The starting design is an antibody Fv set against a mostly helical transcriptional regulator from Methylococcales.

Target sequence: METLIPVSNDILDHYTKLCESVPLYPLHSEQDYDKAVVILNYLLDAGGANENHPLARLVDALGVFIGEYETHHEYLQ

Starting design: VH: QVQLQESGPGLVAPSQSLSITCTVSGFSLTVFDINWVRQPPGKGLEWLGMIRMDGLKAYNSALKSRLSISKDNSKSQVFLKMNSLHTDDTARYYCARSFAYIFQYWGQGTTLTVSS VL: DIVLTQSPASLSASVGETVTITCRASGNIGIRLAWYQQKQGKSPQLLVYSASYLKDGVPSRFSGSGSGTQYSLKINSLQPEDFGSYYCQHGRGLPLTFGGGTKLEIK

This is the structural model for those sequences.
Amino acid sequence: METLIPVSNDILDHYTKLCESVPLYPLHSEQDYDKAVVILNYLLDAGGANENHPLARLVDALGVFIGEYETHHEYLQ
Amino acid sequence: QVQLQESGPGLVAPSQSLSITCTVSGFSLTVFDINWVRQPPGKGLEWLGMIRMDGLKAYNSALKSRLSISKDNSKSQVFLKMNSLHTDDTARYYCARSFAYIFQYWGQGTTLTVSS
Amino acid sequence: DIVLTQSPASLSASVGETVTITCRASGNIGIRLAWYQQKQGKSPQLLVYSASYLKDGVPSRFSGSGSGTQYSLKINSLQPEDFGSYYCQHGRGLPLTFGGGTKLEIK
């Protein structure tokens, strides 16, 4: 890496602001999951469905948390 | 652009096996799930199974013994195999991209006729 | 497996009317229900996800409601392009299932 920026107040501020809209963290309840799914669909509609759109990586990241919840809660039968 | 396209044999004899390929573009199979859904003529939609982005598979309970789903991420292809075909398996077969079990993108479907 | 029961199986209505289609789940699925429209000879298209959220581009005359085991799709002021078949589908967990469908025809 040419430059490594240590963790700073800017990273905290940006993450905090992002998380006001997008639950970019592990999901622990059905309510958390249901909210995350709605936000995911909004991101897809805003252009994130297209792999070339800037939101596509955010869709991917949120999708990891959604998929992890599904793996632990959706296979019961 | 997100696109799914099914290709299959069209006509197959009873007791034979079906192999249908879903070719996708505009997204990675490591990020989205792919489902197979069929629709007999004049009838409703029937979920057949899925392969998740992580490779986990699930199948329709009634058809599980005859179904196999696999994928090749590098070729952007998903495969449906169904053994021991009956005339009741005559249907239009779709692949569909999903996230959180919601099917936002569907292929045009490919028709399979099972006839002697 | 969750069974989804749609009613009615078919419905005749005129342009300008309001119709309601119902879907009942055999077990609690929360808000994890989607509605699809299928026009003759076409692939299904997503209308509503998570029981009540409209897919982008879907006209506001469509609305979804319900939670738990009872769900409805309402179409206000029917237009000619709304005639076709409608399916509910649950996403509570695997395996996934569709309702039996509702065919909406011009009276």
């Amino acid at each position: 890496m040419e430059t490594l920026i240590p963790v700073s107040n800017d990273i905290l501020d940006h993450y905090t602001k992002l998380c006001e809209s997008v639950p970019l963290y592990p999901l622990h309840s059905e309510q958390d999951y249901d909210k995350a799914v709605v936000i995911l669909n909004y991101l897809l509609d805003a252009g994130g469905a297209n792999e070339n759109h800037p939101l596509a990586r955010l869709v991917d990241a949120l999708g990891v948390f959604i998929g992890e919840y599904e793996t632990h809660h959706e296979y019961l039968q | 652009q997100v696109q799914l396209q099914e290709s299959g044999p069209g006509l197959v004899a009873p007791s034979q096996s079906l192999s249908i390929t879903c070719t996708v573009s505009g997204f990675s199979l490591t990020v989205f799930d792919i489902n197979w859904v069929r629709q007999p003529p004049g009838k409703g939609l029937e979920w057949l199974g899925m392969i998740r982005m992580d490779g986990l598979k699930a199948y329709n309970s009634a058809l599980k013994s005859r179904l196999s789903i696999s994928k090749d991420n590098s070729k952007s292809q998903v495969f449906l195999k169904m053994n021991s075909l009956h005339t009741d398996d005559t249907a239009r077969y779709y692949c569909a991209r999903s996230f959180a079990y919601i099917f936002q993108y569907w292929g045009q479907g490919t028709t399979l006729t099972v006839s002697s | 497996d969750i069974v989804l029961t749609q009613s009615p199986a078919s419905l005749s209505a005129s342009v300008g009317e309001t119709v309601t289609i119902t879907c009942r789940a055999s077990g609690n699925i929360g808000i994890r229900l989607a509605w699809y429209q299928q026009k003759q000879g076409k692939s299904p298209q997503l209308l509503v996800y998570s029981a009540s959220y409209l897919k982008d581009g879907v006209p506001s005359r469509f609305s979804g409601s319900g939670s738990g085991t009872q769900y409805s799709l309402k179409i206000n002021s029917l237009q000619p392009e709304d005639f076709g078949s409608y399916y509910c589908q649950h996403g509570r967990g695997l395996p996934l299932t569709f309702g039996g469908g509702t065919k909406l025809e011009i009276k």

Residues are numbered sequentially along each chain. The structures and binding effects described here are all computed, and however reasonable they look, none has been measured.

At the center of the interface, heavy-chain Phe99 and Ala100 in CDR-H3 rest against target Val37, Leu40, Gly63 and Ile66. Acidic target residues surround this patch. Heavy-chain Arg52 pairs with target Glu70, light-chain Arg32 with target Asp34 and Glu74, light-chain Lys55 with target Asp45, and light-chain Arg92 with target Glu30.

Round 1 combines heavy-chain Phe99→Tyr and Ile102→Val with light-chain Tyr49→His. Phe99 lies on target Leu40, Gly63 and Ile66, Ile102 grazes target Val37 and Asn41, and the framework residue Tyr49 covers target Val38 and Asn41. The modelled interface deteriorates, and the starting design is kept. His49 preserves the old contacts, but Tyr99 loses target Ile66 and Val102 loses target Val37. Thinner nonpolar packing may be responsible, though no single substitution can be blamed.

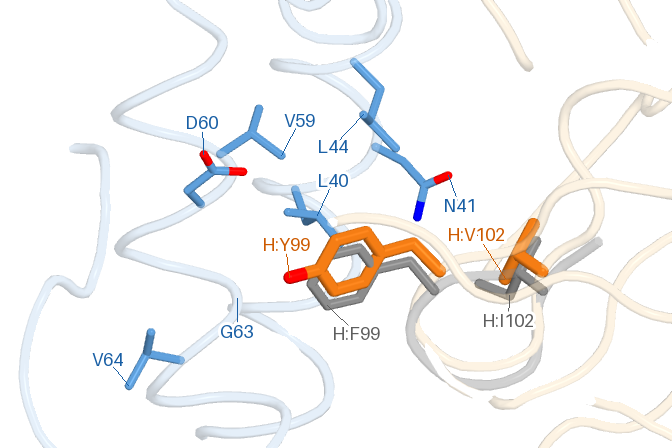
Heavy-chain Phe99→Tyr and Ile102→Val near target Leu40, Asn41 and Gly63, with old side chains gray, new ones orange and target residues blue. The close-ups each come from a single predicted structure, whose polar contacts are dashed; a bond that most other predictions lack is treated as absent in the text.

Round 2 introduces heavy-chain Ala100→Gly and Tyr101→Asn with light-chain Tyr53→Phe. The original residues contact target Val37, Glu70 and Glu74, and Val38, respectively. The set is predicted to be tolerated, without gain, and is not adopted. Gly100 and Asn101 only skim the target, and light-chain Arg32 loses its salt bridge to target Glu74. Phe53 adds contact with target Tyr42, which may offset these losses.

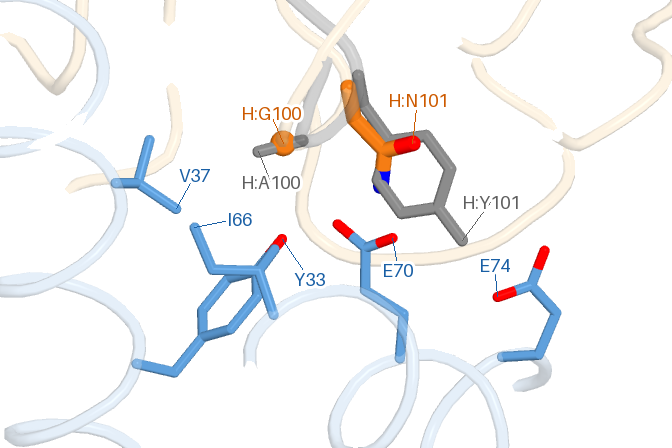
Heavy-chain Ala100→Gly and Tyr101→Asn beside target Tyr33, Val37, Glu70 and Glu74.

Round 3 tests light-chain Arg92→Lys, at the CDR-L3 salt bridge to target Glu30. The predicted effect is neutral, so arginine stays. Lysine forms the same bridge, as is reasonable for another long, positive side chain.

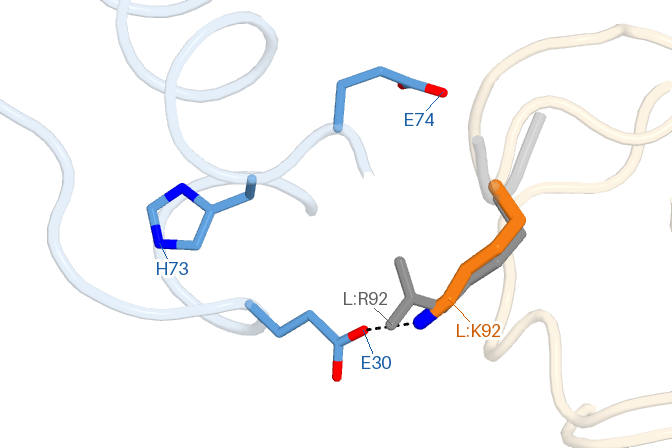
Light-chain Arg92→Lys near target Glu30 and Glu74.

In round 4, heavy-chain Ile102→Arg replaces a residue in faint contact with target Val37 and Asn41. It is predicted to be severely damaging and is discarded. Arg102 presses against target Val37 but forms no salt bridge with the target. Burying a bulky, charged group beside a nonpolar surface is probably costly, even on an acidic protein.

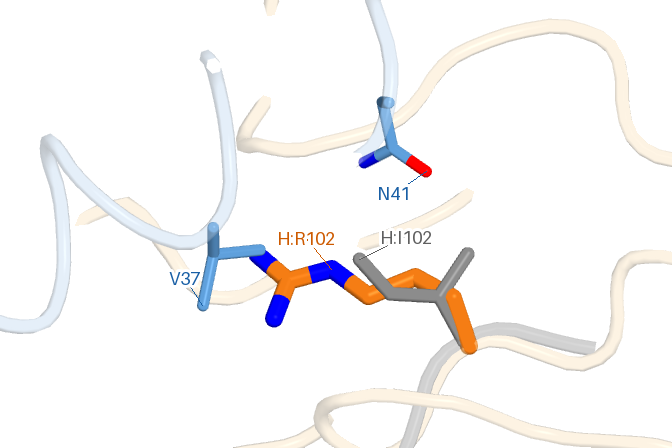
Heavy-chain Ile102→Arg beside target Val37 and Asn41.

Round 5 makes heavy-chain Tyr101→His, where the tyrosine lies across target Glu70 and Glu74. The modelled interface improves greatly, and this becomes the best design so far. His101 hydrogen-bonds to target Glu74, while heavy-chain Arg52, Leu56 and the backbone of Lys57 engage target Tyr75. The salt bridges from heavy-chain Arg52 to target Glu70 and from light-chain Arg32 to target Glu74 are lost. The compact polar ring probably suits the carboxylate and lets the end of the target helix settle against CDR-H2.

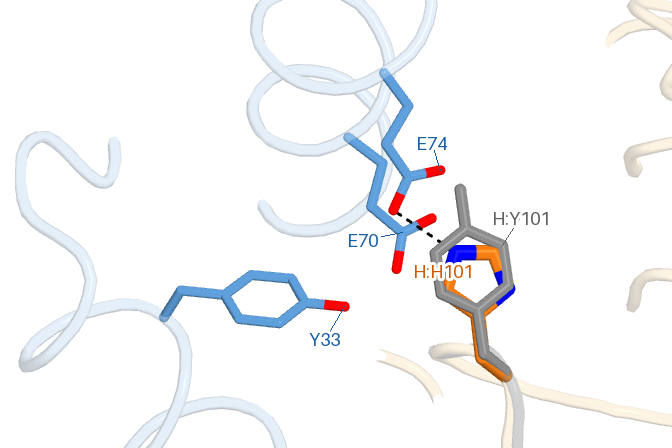
Heavy-chain Tyr101→His among target Tyr33, Glu70 and Glu74.

Round 6 adds heavy-chain Met53→Arg and Phe99→Gln with light-chain Tyr49→Arg. Met53 brushes target Gly63 and Val64, Phe99 now lies on target Leu40, Val59 and Gly63, and Tyr49 meets target Asn41. The combination is expected to enhance affinity, and all three are carried forward. Arg53 forms a salt bridge and a backbone hydrogen bond with target Asp60. Arg49 pairs with target Asp45, replacing light-chain Lys55, and Gln99 retains target Leu40. Charge pairing is a plausible explanation, although the contributions cannot be separated.

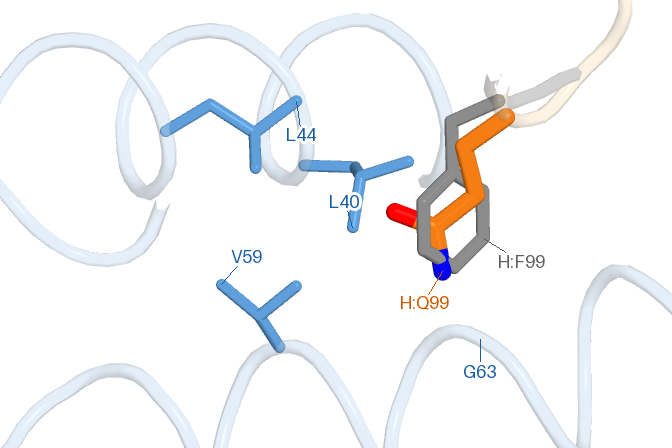
Heavy-chain Phe99→Gln facing target Leu40, Leu44, Val59 and Gly63.

Round 7 brings light-chain Ile31→Val, Tyr53→Asp and Asp56→Phe. Ile31 sits on target Asp34 and Tyr53 on target Val38 and Tyr42, while Asp56 lies against target Asp45 and hydrogen-bonds to it through its own backbone. The predicted effect is positive, making this the best design so far. Val31 and Phe56 preserve their predecessors' contacts, whereas Asp53 only grazes target Val38 and Asn41. Removing a negative charge beside target Asp45 may help, but the contacts do not clearly explain the gain.

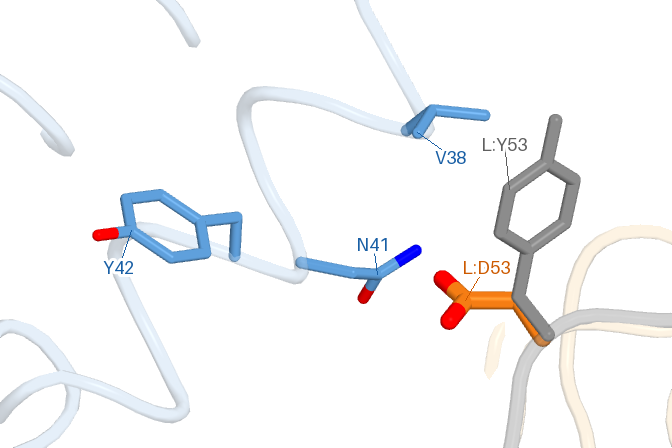
Light-chain Tyr53→Asp near target Val38, Asn41 and Tyr42.

Round 8 tests light-chain Arg92→Tyr, the arginine now making only marginal contact with target Glu30 and Glu74. Predicted affinity is essentially unchanged, and the substitution is set aside. Tyr92 also just reaches target Glu30. Together with the lysine result, this suggests an undemanding edge position.

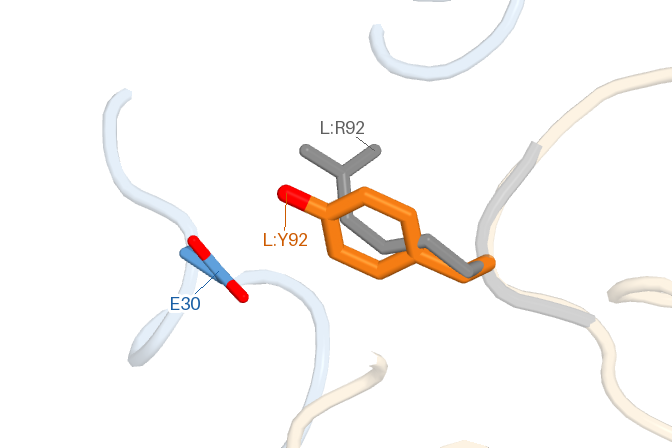
Light-chain Arg92→Tyr beside target Glu30.

Round 9 combines heavy-chain Gly26→Ser with light-chain Arg32→Ile and Ser50→Pro. Gly26 skirts target Glu51, and Ser50 lightly meets target Val37, Val38 and Asn41. Arg32 lies on target Tyr33 and forms salt bridges to target Glu30 and Asp34. The modelled interface deteriorates sharply, and the variant is dropped. It cannot be placed reliably on the target, so its contacts are unknown. Isoleucine cannot supply the salt bridges and proline may distort CDR-L2, but neither explanation is tested alone.

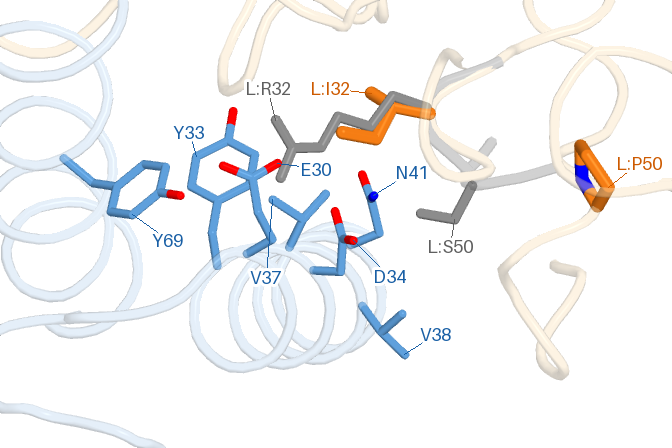
Light-chain Arg32→Ile and Ser50→Pro, overlaid on the earlier design's pose, near target Glu30, Tyr33, Asp34 and Val37.

Round 10 makes heavy-chain Arg52→His and Ala58→Leu with light-chain Arg49→Tyr. Arg52 hydrogen-bonds to target Thr71 and the Gly67 backbone and rests on target Tyr75, which Ala58 just reaches. Arg49 contacts target Asn41 and pairs with target Asp45. The set is expected to reduce affinity and is not kept. Leu58 gains packing on target Tyr75, but His52 loses both hydrogen bonds and Tyr49 loses the salt bridge. The added packing apparently cannot make up for the two arginines.

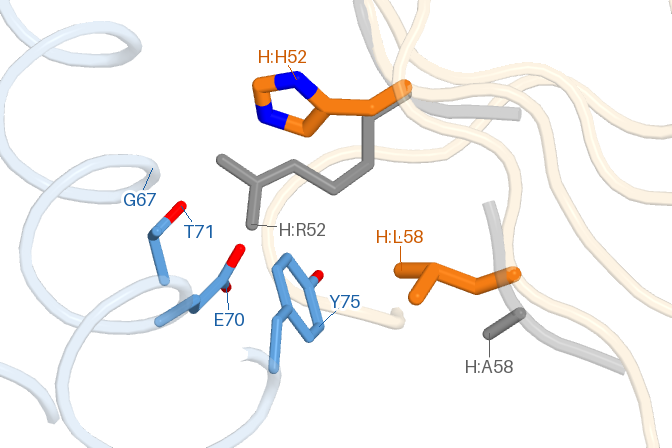
Heavy-chain Arg52→His and Ala58→Leu around target Gly67, Thr71 and Tyr75.

Round 11 introduces heavy-chain Arg53→Met, Ala100→Pro and His101→Phe. Arg53 pairs with target Asp60, Ala100 sits on target Val37, and His101 lies by target Glu70 while hydrogen-bonding to target Glu74. The predicted effect is strongly negative, so all three are rejected. Pro100 adds contact with target Ile66, but Met53 loses target Asp60 and Phe101 loses target Glu74. Heavy-chain Arg52 also exchanges its two hydrogen bonds for a salt bridge to target Glu70. The loss of polar anchors probably matters, and proline may also strain the loop.

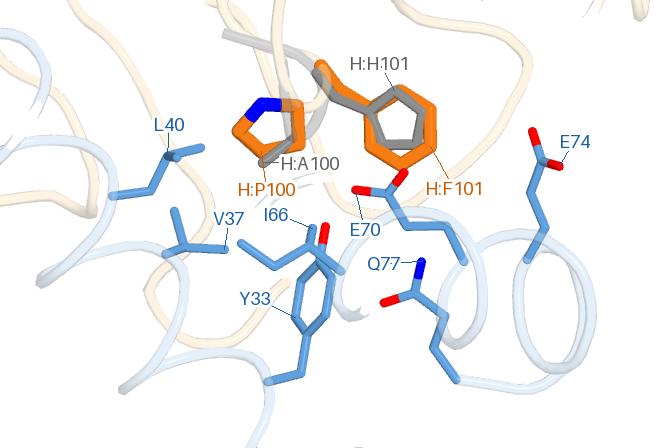
Heavy-chain Ala100→Pro and His101→Phe near target Val37, Ile66, Glu70 and Glu74.

Round 12 applies heavy-chain Gly26→Ala, Phe27→His and Tyr105→Leu. The first two positions graze target Glu51, and Tyr105 rests on target Ala49 in the same loop. The modelled interface holds steady, and the best design so far stands. His27 lies more closely against target Glu51, while Ala26 and Leu105 make no lasting contact. This loop may contribute little, or the changes may cancel.

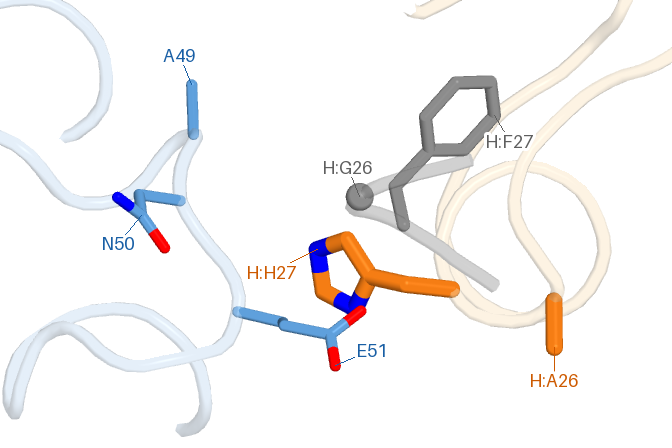
Heavy-chain Phe27→His and Gly26→Ala beside target Ala49, Asn50 and Glu51.

Round 13 joins heavy-chain Gly26→Gln to light-chain Ser50→Ala and Phe56→Trp. Gly26 is marginally in contact with target Glu51, as is Ser50 with target Val37, Val38 and Asn41. Phe56 meets target Asp45 through packing and a backbone hydrogen bond. The substitutions are predicted to be tolerated but offer no advantage and are not retained. Gln26 stays peripheral, Ala50 loses steady contact, and Trp56 reproduces both interactions, so its larger ring seems to add little.

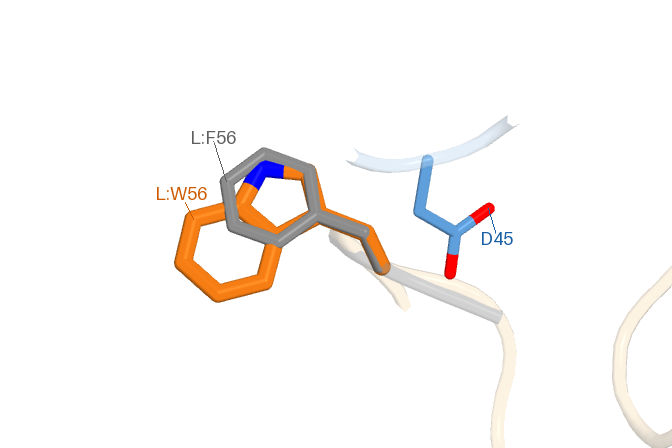
Light-chain Phe56→Trp against target Asp45.

Round 14 combines heavy-chain Phe27→Val and Gln104→Lys with light-chain Phe56→Leu. Phe27 and Gln104 brush target Glu51 and Leu44, respectively, and Phe56 lies on target Asp45. The predicted effect is negative, and the set is discarded. Val27 and Leu56 keep the old contacts, and Lys104 gains a salt bridge to target Asp45 and a hydrogen bond to the target Leu44 backbone. However, heavy-chain Phe32 leaves target Val59, and heavy-chain Arg53 loses its hydrogen bond to the target Asp60 backbone. A second cation at target Asp45 may not repay those losses.

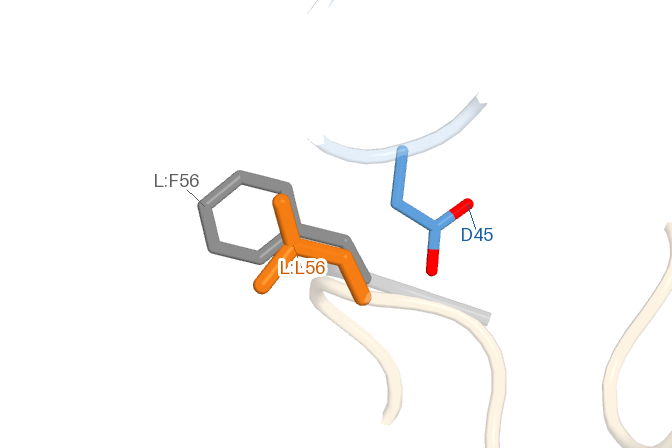
Light-chain Phe56→Leu against target Asp45.

Round 15 tests heavy-chain Val31→Leu, Arg53→Trp and Ile102→Thr. Val31 rests on target Asp60, Arg53 pairs with it, and Ile102 grazes target Val37 and Asn41. This variant is expected to reduce affinity and is not pursued. Leu31 keeps its contact, but Trp53 only skims target Gly67 and Thr102 has no steady partner. As with methionine at heavy-chain position 53, the missing salt bridge is a likely contributor.

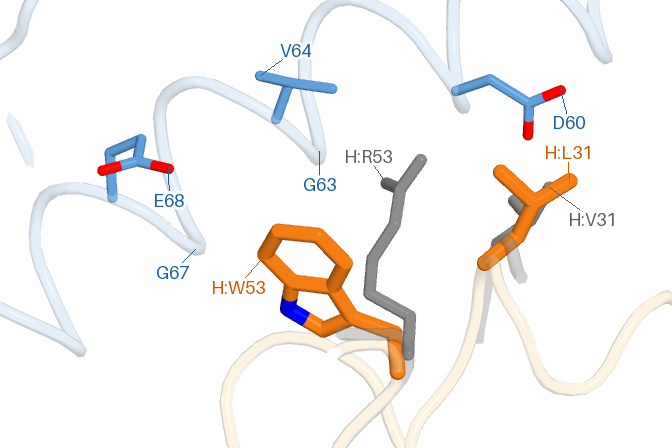
Heavy-chain Arg53→Trp and Val31→Leu near target Asp60, Gly63 and Gly67.

Round 16 makes heavy-chain Asp54→Pro and Gln99→Arg with light-chain Val31→Leu. Asp54 just reaches target Thr71, Gln99 sits on target Leu40, and Val31 on target Asp34. The set is predicted to be highly damaging and is rejected. Pro54 and Leu31 make no stable contact, Arg99 lies on target Leu40 and Gly63 without a target charge partner, and heavy-chain Arg53 swings from target Asp60 to Glu68. Burial of the new charge and reshaping of CDR-H2 by proline are both possible causes.

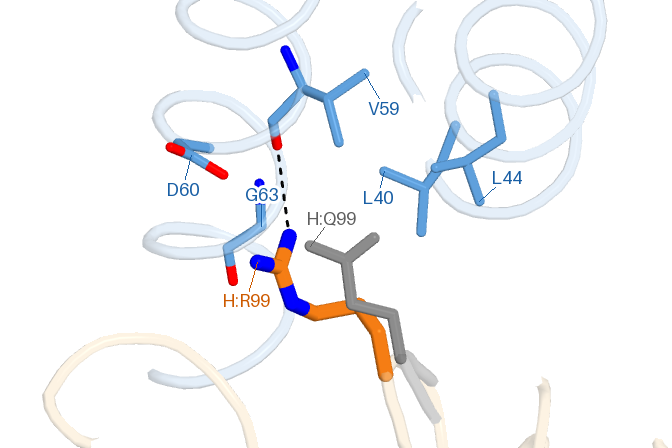
Heavy-chain Gln99→Arg facing target Leu40, Val59, Asp60 and Gly63.

Round 17 tests light-chain Leu94→His, where leucine lies against target Glu74 and Tyr75. No appreciable change in affinity is predicted, and leucine is retained. His94 covers the same residues without adding a hydrogen bond, suggesting that either side chain can fill this space.

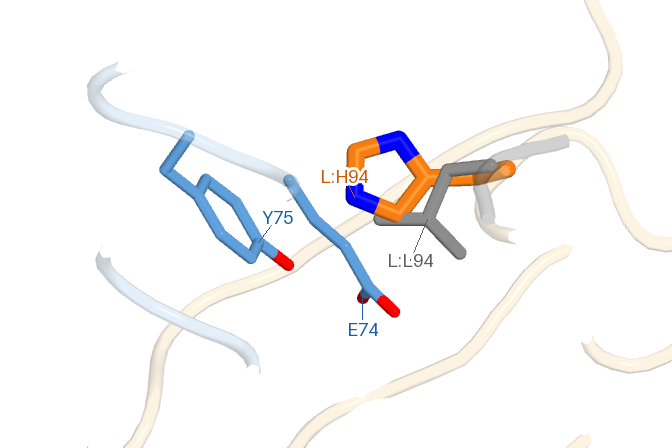
Light-chain Leu94→His beside target Glu74 and Tyr75.

The best design overall comes from round 7. It carries heavy-chain Met53→Arg, Phe99→Gln and Tyr101→His, and light-chain Ile31→Val, Tyr49→Arg, Tyr53→Asp and Asp56→Phe. Its interface is modelled with confidence and is predicted to be far better than that of the starting design.

Final design: VH: QVQLQESGPGLVAPSQSLSITCTVSGFSLTVFDINWVRQPPGKGLEWLGMIRRDGLKAYNSALKSRLSISKDNSKSQVFLKMNSLHTDDTARYYCARSQAHIFQYWGQGTTLTVSS VL: DIVLTQSPASLSASVGETVTITCRASGNIGVRLAWYQQKQGKSPQLLVRSASDLKFGVPSRFSGSGSGTQYSLKINSLQPEDFGSYYCQHGRGLPLTFGGGTKLEIK

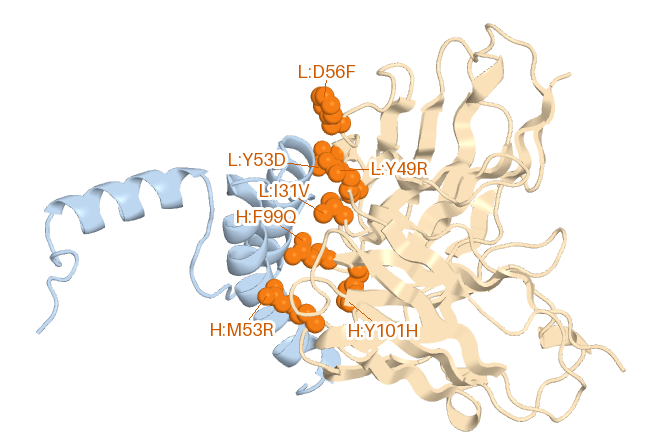
The whole final complex, with the target pale blue, the binder pale orange and side chains that differ from the start shown as orange spheres.

For this target, the predictions favor an uncharged center ringed by polar partners for its acidic residues. The clearest preference is histidine at heavy-chain 101, hydrogen-bonded to target Glu74, with CDR-H2 against target Tyr75. Evidence from combined substitutions supports arginines at heavy-chain 52 for target Gly67 and Thr71, heavy-chain 53 for target Asp60, light-chain 32 for target Glu30 and Asp34, and light-chain 49 for target Asp45.

Over target Val37 and Leu40, the favored heavy-chain residues are glutamine at 99, a small side chain at 100 and isoleucine at 102. An aromatic residue at light-chain 56 appears to suit the surface by target Asp45, while light-chain 92 and 94 allow some variety. The predictions argue against arginine at heavy-chain 102, and less directly at heavy-chain 99. They also advise against trading established polar contacts for extra packing, and suggest caution with new prolines in the contacting loops, which appear only in combinations that fare much worse.